A phenylalanine on a loop is the hub of this site on a PilZ domain-containing protein from Sphingomonadales. The binder is an antibody Fv whose heavy chain gathers around that aromatic ring. Every structure and outcome here comes from computational prediction, and none was measured.

Target: MQDHHSLGAARRATRLKLFEPVLLRVQGLPVRAHLLDLSMTGALAHSDSPPQVGDHVVIEASALSVAGRVMWVRAKRFGVHFDLPLPQFTVDRVVRGD

Starting design: VH: QVQLQESGPGLVKPSETLSLTCTVSGFSIYDHEIHWVRQAPGKGLEWLGVIAADGLAKYNTPFTSRLTISVDTSKNQFSLKLSSVTAADTAVYYCARGKSKTFDHWGQGTLVTVSS VL: EIVLTQSPDFQSVTPKEKVTITCRASQSVGTILHWYQQKPDQSPKLLIKHASILQSGIPSRFSGSGSGTDFTLTINSLEAEDAATYYCQQTYGDPYTFGQGTKLEIK

Structure prediction before any mutation:
Amino acid sequence: MQDHHSLGAARRATRLKLFEPVLLRVQGLPVRAHLLDLSMTGALAHSDSPPQVGDHVVIEASALSVAGRVMWVRAKRFGVHFDLPLPQFTVDRVVRGD
Amino acid sequence: QVQLQESGPGLVKPSETLSLTCTVSGFSIYDHEIHWVRQAPGKGLEWLGVIAADGLAKYNTPFTSRLTISVDTSKNQFSLKLSSVTAADTAVYYCARGKSKTFDHWGQGTLVTVSS
Amino acid sequence: EIVLTQSPDFQSVTPKEKVTITCRASQSVGTILHWYQQKPDQSPKLLIKHASILQSGIPSRFSGSGSGTDFTLTINSLEAEDAATYYCQQTYGDPYTFGQGTKLEIK
């Protein structure tokens, strides 16, 4: 059985791989991070100073400002689910590194 | 004003480790990742990997066992080490600045020859 | 890995002619494909980003088009200083890959 991102009802928005620097705001305080994966509904990120599960954060870059909740943390990587889905054009701009 | 400069020995013996340094200036290393690319004589370009200022790195798959990329943020320096080299590793080695998924500035490159 | 195949491998062209170089990807890369120029004994130089966006400082005789798997670099009214090898690059997938290059000579 191959592990593909399936299209079914559980299909997350297309995940696009990245290596993109962002600023993560945790309780208003800035933390440097990288986006490693992005979709309309969430992101995979890395930071030397990761947030805690349940933290509400804002991810900022030149083309992006999105609020979300930290769903899991594993070592220095963490998953964020966005409060509201991003428009696809925003995801595309971030993937281009605008 | 953006500058990248590769340096290191031009000759390395087979089975030894190739070590290079890329020194950068004119931009914040926290805003741009650094990529390494090589070009064998008369051949095309081959991406080796990428590193961020916090040390997060990714490597092209064939190199994962031999390649280490690192950073010294106090010196604006990025280093490349490639172990167990053979003649197939003879190439010009470049570092390049990442921006918007492109490599918008490159160093001048440094030739490394693997020979007895 | 995504393979990029350029055509032609080599072309000898007289000045002021229009030159077209193609790049075909083994799978879709959307528009995340770029073009570099490498003159003899120099490092690569970014020309076109994201299929069609001209990099700052690049002459307007250079243009790019395409999406998905088929991409084109066009040089209108070729000049002598355009003698170089041209590479396409995709940064959509891991690993990042380059085409094999297209060498242009001016005659």

Binder residues are labelled heavy or light and numbered sequentially along each chain. At the start, heavy E33, V50, A52, L56 and K58 surround the phenylalanine, target F19. CDR-H3 and CDR-L2 reach target R96.

## Round 1: Heavy 30 and 33

What do heavy Y30F and E33R do in CDR-H1?

Result: Predicted affinity decreases sharply. In the baseline, heavy Y30 rests against target R32, while heavy E33 touches target F19 and P21 and hydrogen-bonds to H34. The variant cannot be placed reliably. Arginine may crowd this spot, but the edits are not tested separately.

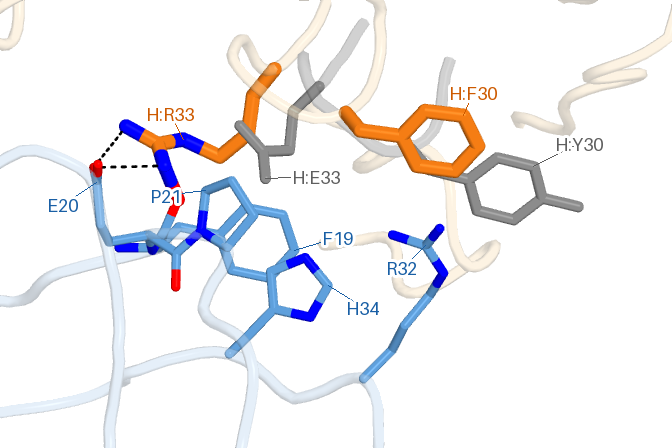
Heavy E33R and Y30F near target F19, R32 and H34, with old side chains gray, new ones orange and target residues blue. Throughout, dashed lines are the polar contacts of just the one model drawn; a bond that most other predictions lack is treated as absent in the text.

## Round 2: Heavy 33 and 58

How does heavy E33T fare alongside heavy K58R in CDR-H2?

Result: This design is expected to be a stronger binder and becomes the baseline. Threonine keeps contact with target F19 but gives up P21 and the H34 hydrogen bond. Arginine lies against F19 as lysine did.

New hydrogen bonds link heavy D54 to target H46, the heavy S100 backbone to target E20, and heavy K101 to the target K17 backbone. These may outweigh the contacts lost.

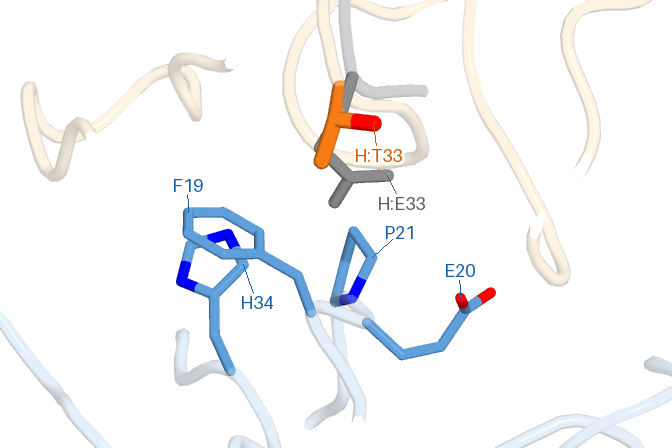
Heavy E33T beside target F19, P21 and H34.

## Round 3: Heavy 31 and 56

What follows from heavy D31T and L56S?

Result: Predicted affinity decreases. Heavy 31 only grazes target P21 either way. In CDR-H2, leucine sits against target F19 and H46, whereas serine hardly reaches them, so lost packing is the likelier cause.

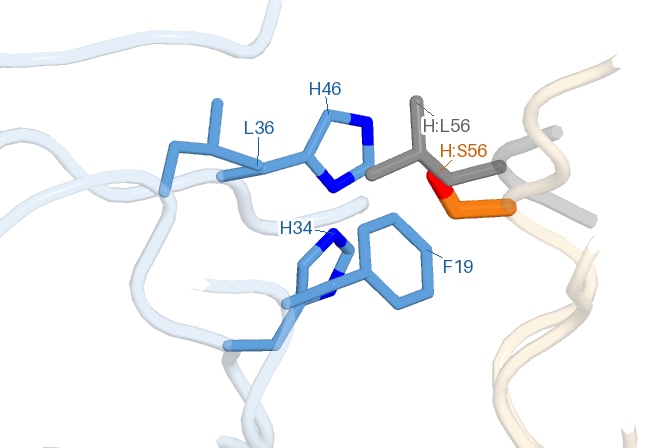
Heavy L56S near target F19, H34 and H46.

## Round 4: Heavy 54 and 56

Suppose CDR-H2 takes heavy D54S and L56V: what happens?

Result: A much weaker binder is expected, with no dependable pose. The edits shorten both the side chain that hydrogen-bonds to target H46 and the one lying against F19 and H46. Either could matter.

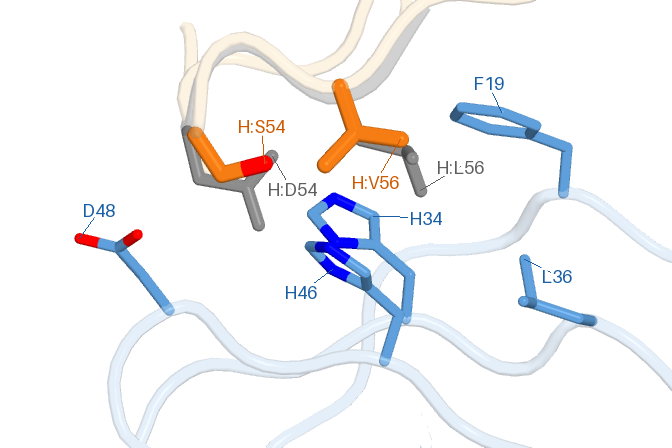
Heavy D54S and L56V, overlaid on the earlier pose, near target F19, H46 and D48.

## Round 5: Heavy 101

What does heavy K101M do in CDR-H3?

Result: Predicted affinity decreases steeply. Lysine donates a hydrogen bond to the target K17 backbone and touches V95. Methionine's side chain cannot make that bond, but without a trustworthy pose the cause stays uncertain.

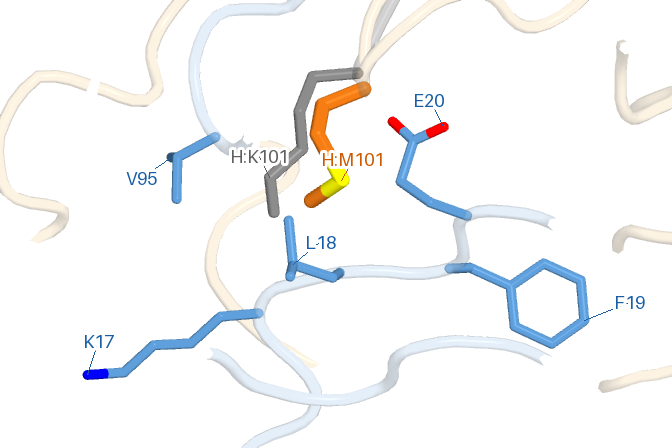
Heavy K101M near target K17, L18 and V95.

## Round 6: Heavy 100 and 101

And heavy S100N with K101R?

Result: The pair is expected to make a weaker binder, and its placement is uncertain. The baseline residues hydrogen-bond to target E20 and K17. Arginine preserves the positive charge, so charge alone seems insufficient to hold this loop in place.

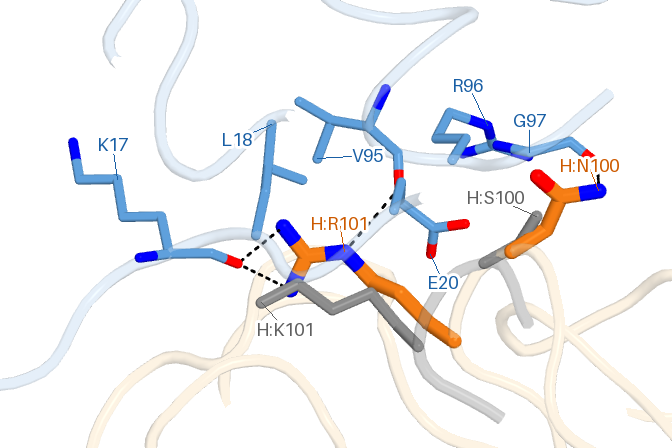
Heavy S100N and K101R among target K17, E20 and V95.

## Round 7: Heavy 56

What happens when heavy L56D puts an acid in place of leucine?

Result: Predicted affinity increases greatly, and the edit joins the baseline. Aspartate retains the packing against target F19 and H46, and now also touches and hydrogen-bonds to H34. Elsewhere, heavy K99 forms a salt bridge with target E20, and heavy T33 reaches target P21.

Aspartate branches like leucine but can accept a hydrogen bond from histidine, which probably suits this partly polar patch.

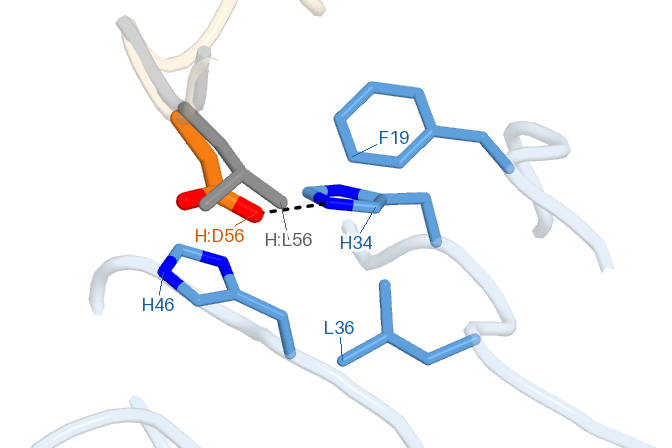
Heavy L56D beside target F19, H34 and H46.

## Round 8: Heavy 100 and light 96

How does heavy S100N combine with light Y96W in CDR-L3?

Result: Predicted affinity decreases. Asparagine keeps the backbone hydrogen bond to target E20 but leans on G97 instead of R96. Tryptophan reaches target L16, where tyrosine had no lasting contact. The salt bridge from heavy K99 to target E20 disappears, perhaps costing more than new hydrogen bonds from heavy K101 return.

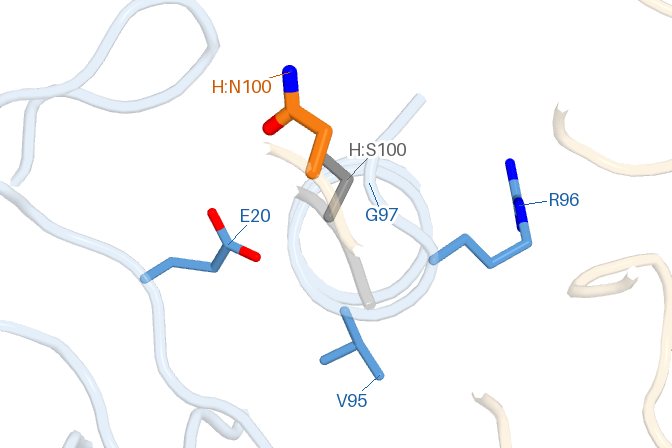
Heavy S100N near target E20, R96 and G97.

## Round 9: Heavy 56 and 100

What if heavy S100N comes with heavy D56Y?

Result: A weaker binder is expected. Tyrosine contacts target F19, L36 and H46 but forfeits the hydrogen bond to H34. Asparagine adds a bond to the target V94 backbone, while the heavy K99 salt bridge is again lost. The new contacts apparently fail to compensate.

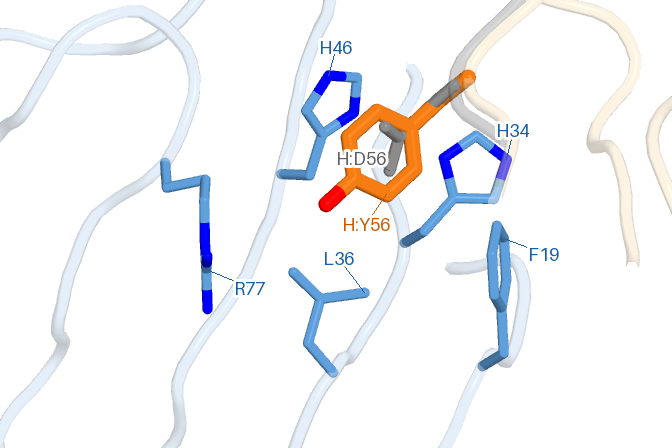
Heavy D56Y among target F19, H34, L36 and H46.

## Round 10: Heavy 50 and 54

What is the effect of heavy V50I and D54H?

Result: There is a large decrease in predicted affinity, and no credible pose. Baseline valine touches target F19, and aspartate hydrogen-bonds to target H46. Both replacements are bigger and may overfill the space along CDR-H2.

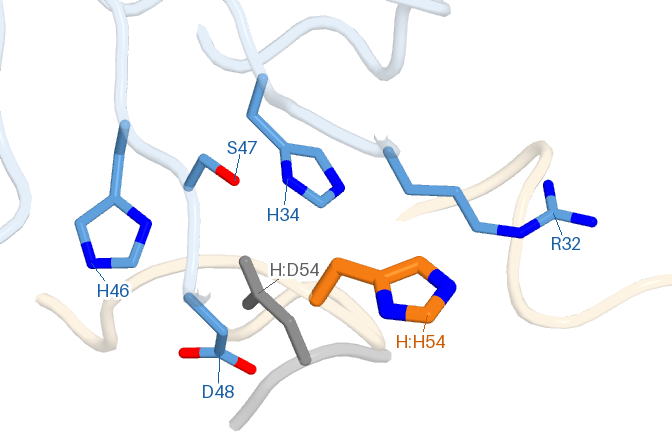
Heavy D54H near target H34, H46 and D48.

## Round 11: Heavy 56 and 100 again

How do heavy D56L and S100Q fare?

Result: The variant is expected to be a far weaker binder. Leucine still meets target F19 and H46, but the H34 hydrogen bond and the heavy K99 salt bridge vanish. Glutamine spreads over target V95, R96 and G97. Undoing round 7 plausibly explains much of the loss.

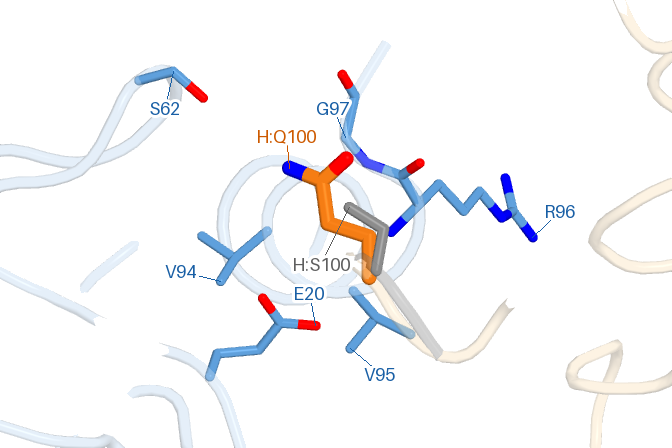
Heavy S100Q near target E20, V95, R96 and G97.

## Round 12: Light 96

What does light Y96W do alone?

Result: Predicted affinity decreases. Neither ring holds a consistent contact with the target, so the contacts offer no explanation. This edit may also account for some of the decline in round 8.

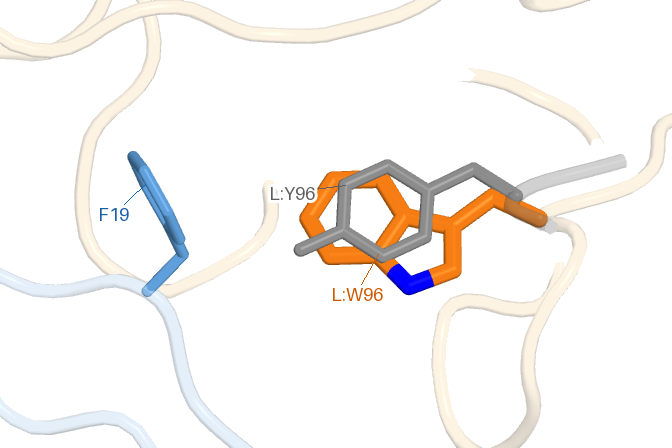
Light Y96W with target F19.

## Round 13: Heavy 101 and light 30

What comes of heavy K101L with light G30R in CDR-L1?

Result: Predicted affinity increases, and both edits enter the baseline. Leucine stays against target L18 while dropping the K17 hydrogen bond and the V95 contact. Arginine reaches target L16, which glycine did not.

Lysine's bond is therefore dispensable here, despite round 5. Leucine's shape, the new light-chain contact or the changed baseline could explain the difference.

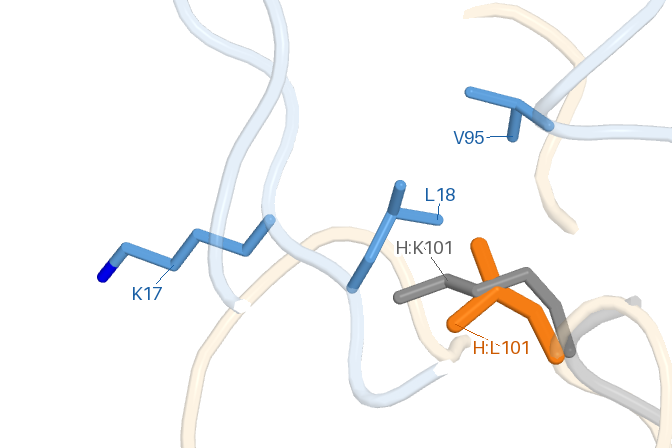
Heavy K101L beside target K17, L18 and V95.

## Round 14: Heavy 33 and light 30

What about heavy T33D and light R30N?

Result: A much weaker binder is predicted, with no settled pose. Threonine had touched target F19 and P21, and arginine target L16. A charge beside those nonpolar rings may be costly, as may asparagine's shorter reach.

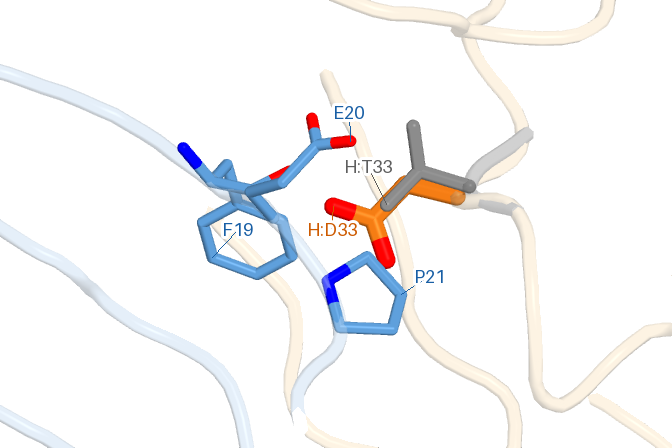
Heavy T33D, overlaid on the earlier pose, near target F19, E20 and P21.

## Round 15: Heavy 58 and light 96

How does the design respond to heavy R58L and light Y96D?

Result: Predicted affinity decreases greatly. Leucine keeps the contact with target F19. Aspartate forms a salt bridge with target K17, where tyrosine only brushed F19, and light Y92 and D94 also engage K17. Light R30 loses target L16, but the contacts do not clearly explain so large a drop.

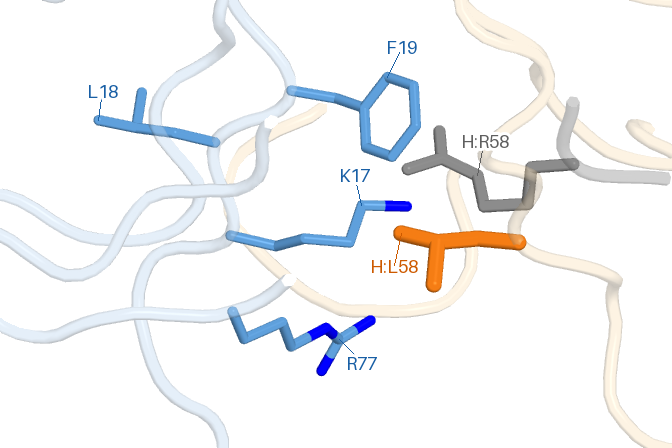
Heavy R58L near target K17, F19 and R77.

## Round 16: Heavy 30

What does heavy Y30R change?

Result: It is expected to give a much weaker binder. Tyrosine's packing against target R32 gives way to neighboring positive charges, although the new residue gains a salt bridge to target D48 and a backbone hydrogen bond to H34. The pose shifts, separating heavy T33 from target P21, heavy V50 from target F19 and heavy A52 from target H34. Disturbing this core probably outweighs the new polar contacts.

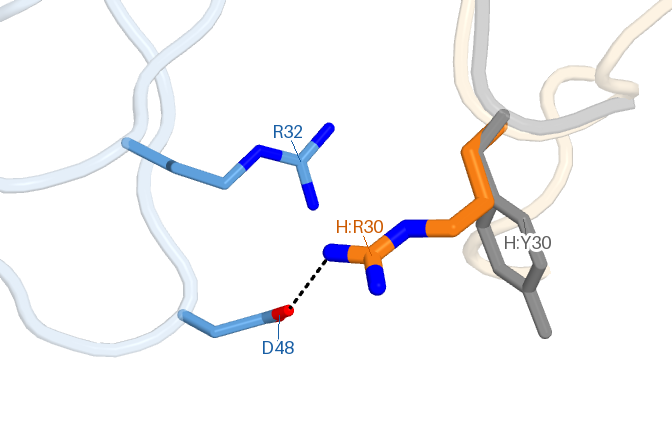
Heavy Y30R near target R32 and D48, with the old binder overlaid on the new pose.

## What this target wants

The best design is the baseline from round 13, carrying heavy E33T, L56D, K58R and K101L with light G30R. It is expected to be a far stronger binder than the start, and its interface is modelled with confidence.

Final design: VH: QVQLQESGPGLVKPSETLSLTCTVSGFSIYDHTIHWVRQAPGKGLEWLGVIAADGDARYNTPFTSRLTISVDTSKNQFSLKLSSVTAADTAVYYCARGKSLTFDHWGQGTLVTVSS VL: EIVLTQSPDFQSVTPKEKVTITCRASQSVRTILHWYQQKPDQSPKLLIKHASILQSGIPSRFSGSGSGTDFTLTINSLEAEDAATYYCQQTYGDPYTFGQGTKLEIK

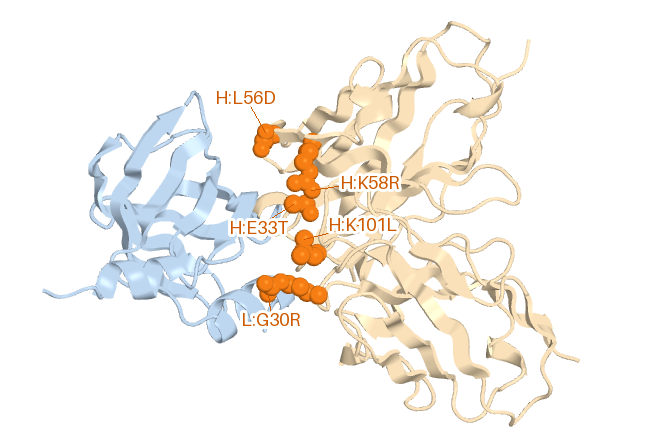
The final complex, with the target pale blue, the binder pale orange and side chains that differ from the start as orange spheres.

The predictions favor enclosing target F19 with compact residues at heavy 33, 50 and 52, flanked by heavy R58. The best-supported choice is aspartate at heavy 56, which both packs and hydrogen-bonds to target H34. Nearby, heavy D54 bonds to target H46 and heavy Y30 rests on target R32. Serine remains preferred at heavy 100, its backbone bonded to target E20. Heavy L101 and light R30 are favored as a pair, touching target L18 and L16.

As single edits, the predictions disfavor arginine at heavy 30, methionine at heavy 101 and tryptophan at light 96. Paired edits argue more tentatively against charge at heavy 33, replacing heavy D54 and enlarging heavy S100. Extra contacts at the rim are not expected to help if they disturb the arrangement around target F19 and H34.